Biochemist: The target is a peptidase inhibitor family I36 protein from Streptosporangiales: MSIKARTRFAIVAAAVGIAATTLAGSTAAQAKQATQATQAGGTYLGCPYGAVCIYTDTTFSHRTQTFWSYGPHNLVNQFGRRPVVNNQYGGATATLCYGYNGVNCDPGWTLPPVEGTACIACYSLPDLTPFNSIVLNRP

The starting nanobody, numbered sequentially along its chain, is: QVQLVESGGGLVQAGDSLRLSCAASGRTDSIIAVGWFRQAPGKERERVASIATLVGKTDYADSVKGRFTISRDNAKRTLYLQMNTLKPEDTAVYYCAANDQWLKLYWGQGTQVTVSS

The predicted pose of the binder on its target:
Amino acid sequence: MSIKARTRFAIVAAAVGIAATTLAGSTAAQAKQATQATQAGGTYLGCPYGAVCIYTDTTFSHRTQTFWSYGPHNLVNQFGRRPVVNNQYGGATATLCYGYNGVNCDPGWTLPPVEGTACIACYSLPDLTPFNSIVLNRP
Amino acid sequence: QVQLVESGGGLVQAGDSLRLSCAASGRTDSIIAVGWFRQAPGKERERVASIATLVGKTDYADSVKGRFTISRDNAKRTLYLQMNTLKPEDTAVYYCAANDQWLKLYWGQGTQVTVSS
Repeated sequence: MSIKARTRFAIVAAAVGIAATTLAGSTAAQAKQATQATQAGGTYLGCPYGAVCIYTDTTFSHRTQTFWSYGPHNLVNQFGRRPVVNNQYGGATATLCYGYNGVNCDPGWTLPPVEGTACIACYSLPDLTPFNSIVLNRP
Repeated sequence: QVQLVESGGGLVQAGDSLRLSCAASGRTDSIIAVGWFRQAPGKERERVASIATLVGKTDYADSVKGRFTISRDNAKRTLYLQMNTLKPEDTAVYYCAANDQWLKLYWGQGTQVTVSS
């Protein structure tokens, strides 16, 4: 049951309460607050909430694959640098794998979801040529 | 790792112009977006301007449209913010930021801009 109600990420004033300009080394919470593109369950770059989407290029005009269910999904004709939007809910990540069916996954290519991630532009841009599957991980 | 160092801040009069620079070093070939943010005392940090580096698409906050211009020099690995027609409400610490292709976010230390009337 994935009914964990998505708590809206309340932006909490994260800086220490000192009156100076935000302290040097602004906290992770403050940085996350400033850049987060989070909406409560919204479409992002045409990728429906709950899905992981792959596009041909950074115009986001052509979505080639869309994945919804947790577990492995094989990539089809994905070559070169391709934008990947992880718009899953619940903090779910996605991991690129060199083999088919979620075999030989690369933890270094674990993609955070748009929701809850501090970013200027919330997509990843892997070279998909060596990858043959992506695993949508349960949160 | 990416390191970002801002410069060009200072004290200016309303109506003046100022150009901020952000020098990037480290693994900059993996950067997919860059931008300028600012934080005034007692306020939340806000986006000022950004570039999606591969397409070159720019985006501006409404409060700075027509006055500020973001640009970059790829050969120098430097991001700029040209700020024209400055107002007292533009007073803030300005931060340079960058996203890499894994969505890791890097920040500079900030540079103070103070606009007196």

Structural biologist: Every structure and outcome here comes from computation, and none from measurement.

Biochemist: Take L54M+N99S. In CDR2, L54 rests on the target's L125. In CDR3, N99 contacts the target's C119 and I120 and hydrogen-bonds to the backbone of I120 and A121. Does this mutant gain or lose predicted affinity?

Structural biologist: It loses a great deal, and no reliable complex emerges. Serine may be too short to make asparagine's hydrogen bonds, though L54M could share the blame.

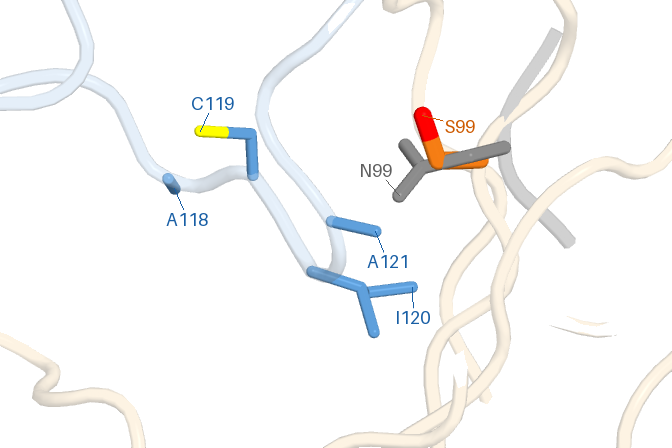
N99S beside target A118 to A121, with the old side chain gray, the new one orange and target residues blue. Throughout, dashed lines are the polar contacts of just the one model drawn; the discussion ignores those that don't recur across predictions.

Biochemist: S50L+N99Y replaces that asparagine and CDR2's S50, which grazes the target's I120. Which should bind more tightly, this mutant or the starting design?

Structural biologist: The starting design, by a wide predicted margin. The mutant's placement is uncertain. Both side chains grow and may crowd the target's I120.

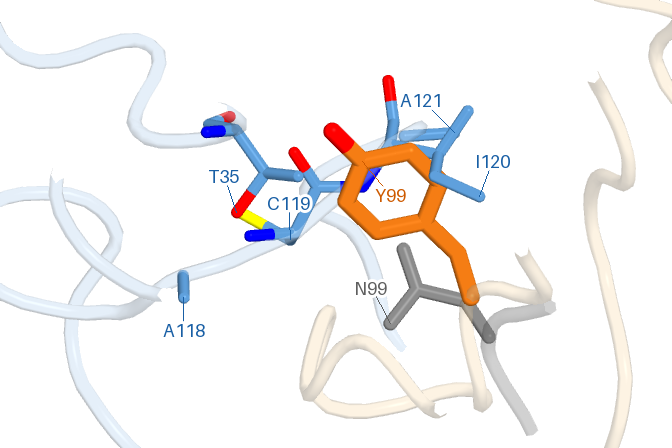
N99Y laid onto the earlier pose, with target T35 and A118 to A121.

Biochemist: A33M+S50R alters CDR1's A33, which lies against the target's I120, along with S50. Would skipping it mean missing a better binder?

Structural biologist: No, predicted binding falls steeply. There is no dependable pose to inspect, but I suspect the space around the target's I120 cannot take two long side chains, one of them charged.

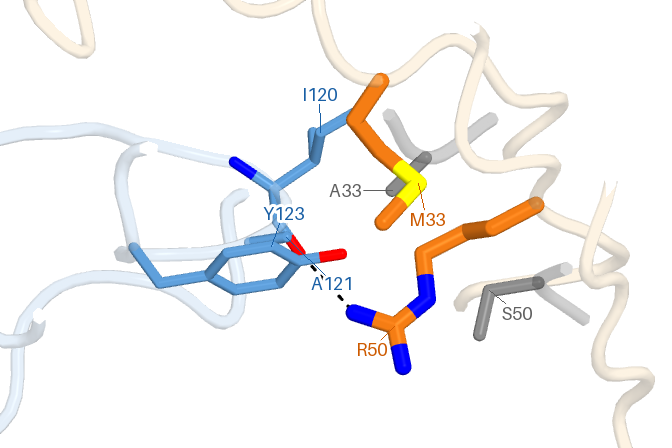
A33M+S50R near target I120, A121 and Y123.

Biochemist: CDR3's W102 leans on the target's W109. If the design acquires W102D, which way does binding move?

Structural biologist: Sharply downward, in a prediction that finds no convincing complex. This change stands alone, and it probably hurts by putting a small, charged group where two aromatic rings met.

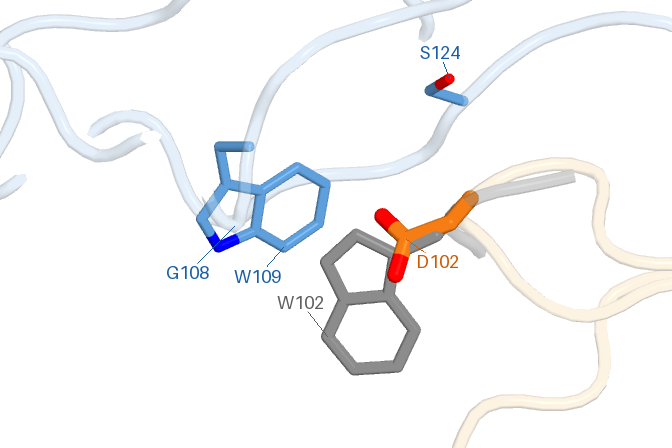
W102D laid onto the earlier pose, with target G108, W109 and S124.

Biochemist: A52V+N99F replaces N99 and CDR2's A52, which just brushes the target's Y123. Explain whether it gains or loses affinity.

Structural biologist: It is predicted to lose heavily, with no trustworthy pose. Phenylalanine's ring cannot supply asparagine's hydrogen bonds, a plausible cause, although valine's effect isn't separable.

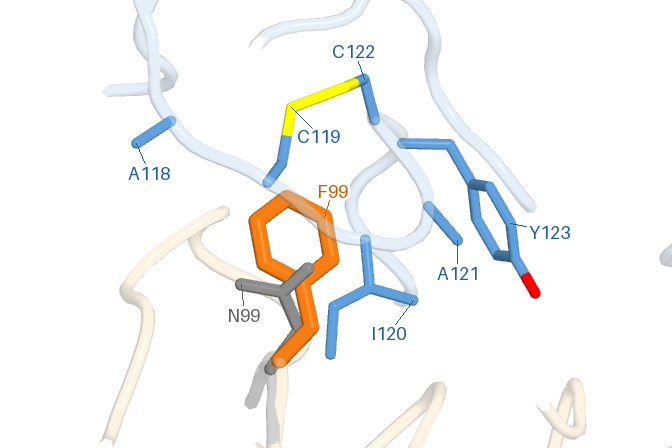
N99F laid onto the earlier pose, with target A118 to Y123.

Biochemist: In S30D+V55R, CDR1's S30 has no consistent contact, while CDR2's V55 touches the target's T58. Does the pair compromise binding?

Structural biologist: It strengthens predicted binding and becomes the working design. R55 reaches the target's T58 and T59, and the binder's L103 picks up target T117. D30 makes no lasting contact. Arginine's length and polarity may suit those threonines, but neither change is tested alone.

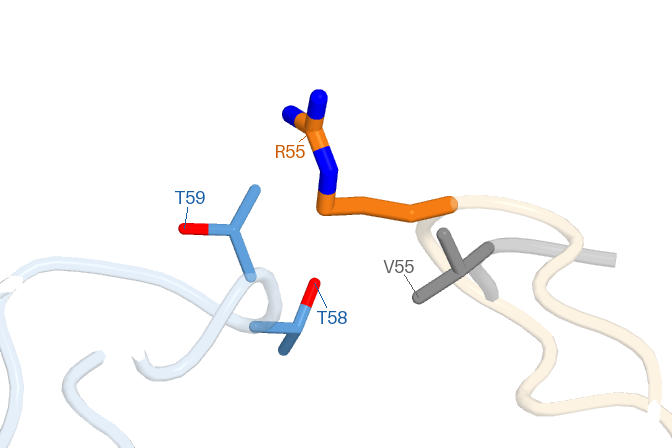
V55R beside target T58 and T59.

Biochemist: A98P+N99L changes CDR3's A98, in marginal contact with the target's I120, and the hydrogen-bonding N99. Is affinity gained or lost?

Structural biologist: Lost, and by a lot, according to the prediction, which leaves the pose unresolved. Leucine is about asparagine's size but lacks its amide, and proline may distort the loop.

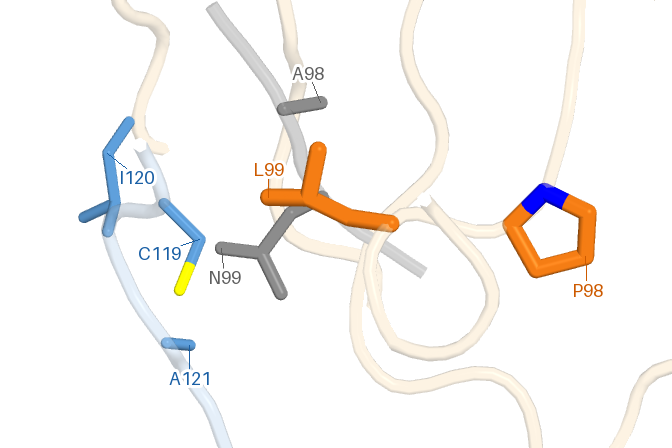
A98P+N99L near target C119, I120 and A121.

Biochemist: In the working design, W102 contacts the target's W109 and hydrogen-bonds to its G108 backbone. Compare W102F with that design: which binds more tightly?

Structural biologist: W102F is the tighter predicted binder, so it carries forward. F102 gives up the hydrogen bond but stays against the target's W109. The pose shifts, and the binder's Q101 gains a hydrogen bond to the target's L125 backbone. The smaller ring may let CDR3 settle more closely.

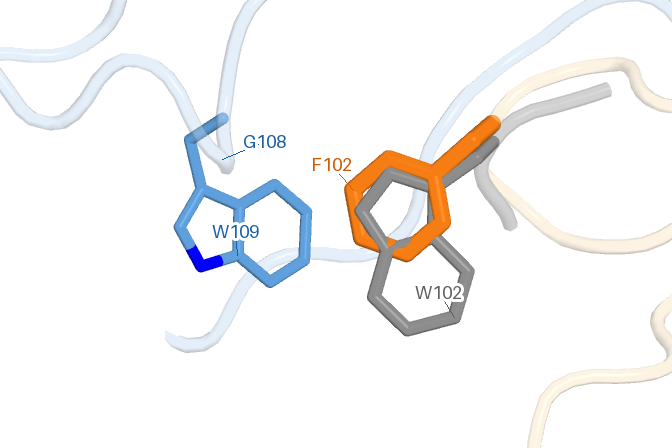
W102F beside target G108 and W109.

Biochemist: A52M+L103N replaces A52, at the fringe of the target's Y123, and CDR3's L103, which meets target P112, T117, C119, C122 and Y123. If I leave it out, do I miss a better binder?

Structural biologist: Yes, it is predicted to bind better, and both changes join the working design. M52 spreads across the target's F60, A121 and Y123. N103 keeps target P112, T117 and C122 and hydrogen-bonds to the P113 backbone. As the pose shifts, the binder's F37 gains target T35 and F102 gains P112, while the binder's I32 loses A121. Methionine seems to fill a hydrophobic gap and asparagine to add a polar anchor, but I can't divide the credit.

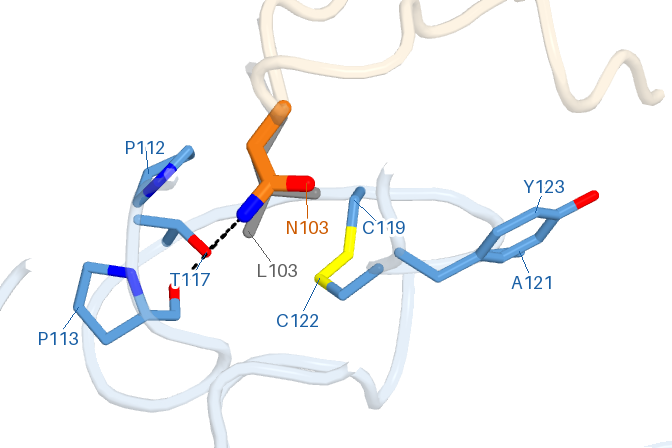
L103N with the old binder laid onto the new pose, among target residues including P112, P113, T117 and C122.

Biochemist: CDR3's A97 hardly reaches the target's I120, and F102 now contacts target W109 and P112. Where would A97G+F102Y move binding?

Structural biologist: Far downward, the prediction says. The pose shifts, and Y102 keeps only the target's W109. The binder's M52 leaves target F60, and Q101 trades hydrogen bonds with target S124 and L125 for one with R81. The added hydroxyl may fit poorly, or glycine may loosen the loop.

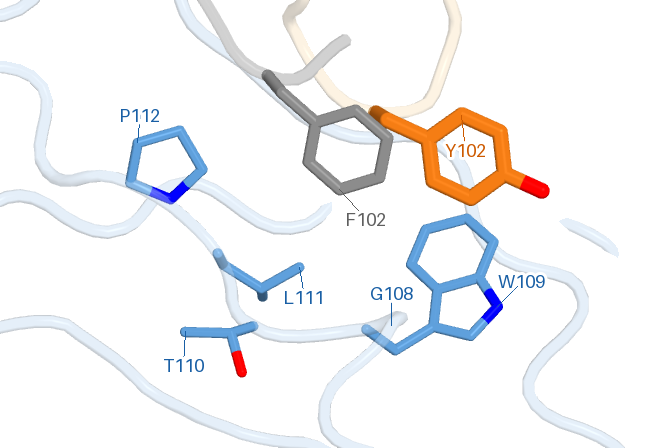
F102Y beside target G108 to P112.

Biochemist: S50F+N99H replaces the serine skimming the target's I120 and the asparagine bonded to the backbone there. Explain how affinity compares with the working design.

Structural biologist: Predicted affinity is much lower, and the binder docks differently. F50 contacts the target's I120 and A121, and H99 its P112 and I120, without the backbone hydrogen bonds. The new packing apparently cannot compensate. Every N99 replacement fares badly, though always alongside another change.

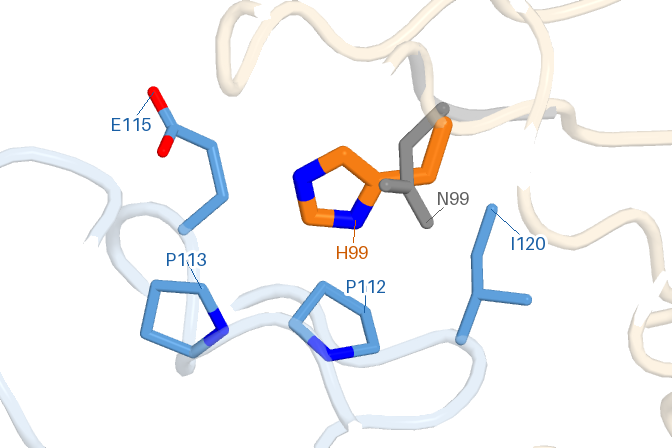
N99H with the old binder laid onto the new pose, near target P112, P113, E115 and I120.

Biochemist: R55 touches the target's T59. CDR3's Q101 contacts target W109 and S124, with hydrogen bonds to S124 and the L125 backbone. Does R55V+Q101M compromise binding?

Structural biologist: Yes, severely, in the prediction. V55 touches target T58 instead. M101 meets target R81 and retains only a backbone-to-backbone bond with L125. The binder's L54, F102 and N103 also lose their links to target L125, P112 and P113, respectively. Glutamine's amide probably helps position CDR3, though undoing R55 may cost something too.

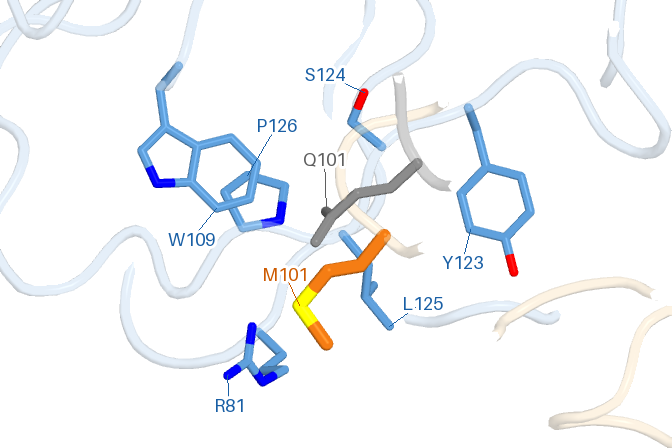
Q101M near target R81, W109 and Y123 to P126.

Biochemist: L54 covers the target's T58 and L125, and F102 its W109 and P112. Does L54A+F102W gain or lose affinity?

Structural biologist: It loses predicted affinity, less drastically. A54 keeps only target T58, W102 keeps only target W109, and the binder's N103 loses its bond to target P113. Alanine is probably too short, and the larger ring fares worse here, consistent with W102F.

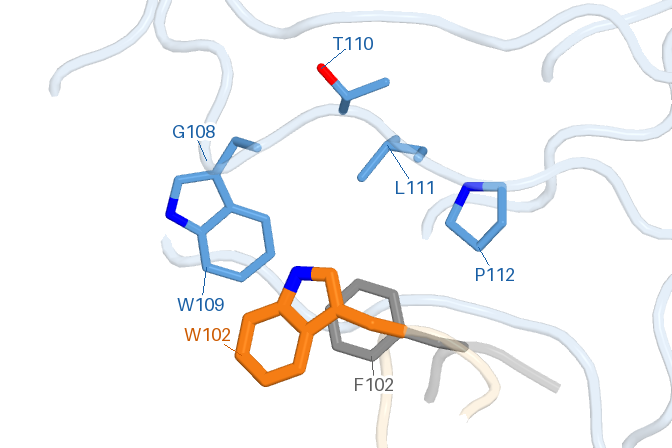
F102W beside target G108 to P112.

Biochemist: S50R+F102K replaces the serine beside the target's I120 and the ring against its W109 and P112. Which binds more tightly, the mutant or the working design?

Structural biologist: The working design is predicted to be far tighter, and the mutant finds no settled pose. Both changes bring positive charge to nonpolar surfaces, which is likely costly.

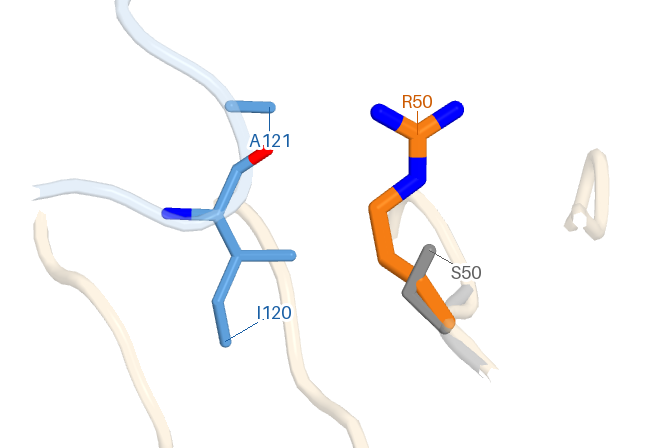
S50R laid onto the earlier pose, with target I120 and A121.

Biochemist: M52A+F102D replaces that same ring and the methionine contacting the target's F60, A121 and Y123. Would omitting it cost me a better binder?

Structural biologist: No, expected binding drops sharply, and the complex cannot be placed reliably. Aspartate at 102 is already damaging by itself, and shortening M52 probably removes useful packing too.

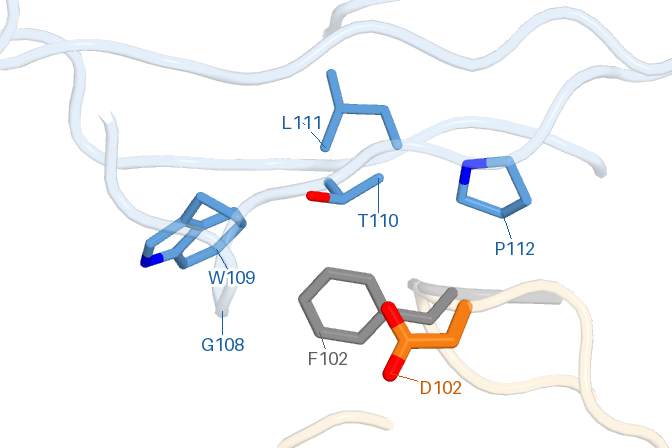
F102D laid onto the earlier pose, with target G108 to P112.

Biochemist: Which design comes out best overall?

Structural biologist: The one carrying S30D+A52M+V55R+W102F+L103N, with a confidently modelled interface and far better predicted binding than the start: QVQLVESGGGLVQAGDSLRLSCAASGRTDDIIAVGWFRQAPGKERERVASIMTLRGKTDYADSVKGRFTISRDNAKRTLYLQMNTLKPEDTAVYYCAANDQFNKLYWGQGTQVTVSS

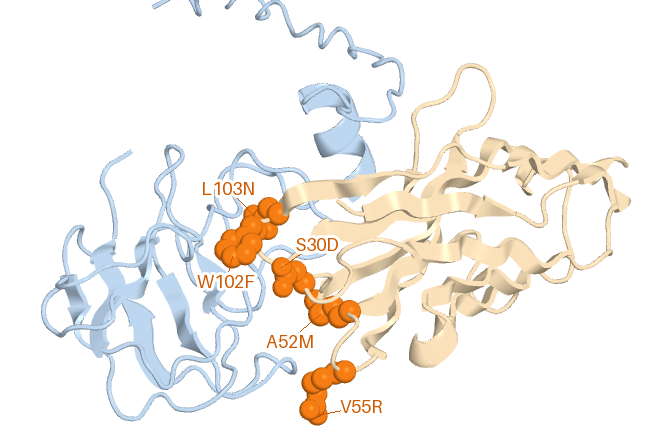
The final complex, with the target pale blue, the binder pale orange and side chains that differ from the start as orange spheres.

Biochemist: So what does this target want from a binder?

Structural biologist: The predictions favor nonpolar packing held in place by hydrogen bonds to the target's backbone. In CDR3, that means amides at N99, Q101 and N103, bonding to target I120 and A121, L125, and P113, respectively. Position 102 prefers phenylalanine against target W109 and P112, the clearest result from single changes. In CDR2, the favored design has a long hydrophobic M52 over target F60, A121 and Y123, leucine at 54 against T58 and L125, and arginine at 55 reaching T59. The binder's A33, F37 and L105 surround target I120.

The predictions argue against charge at 102, bulk at 33 or 50, and giving up the amides at 99 or 101, though most of that evidence comes from paired changes.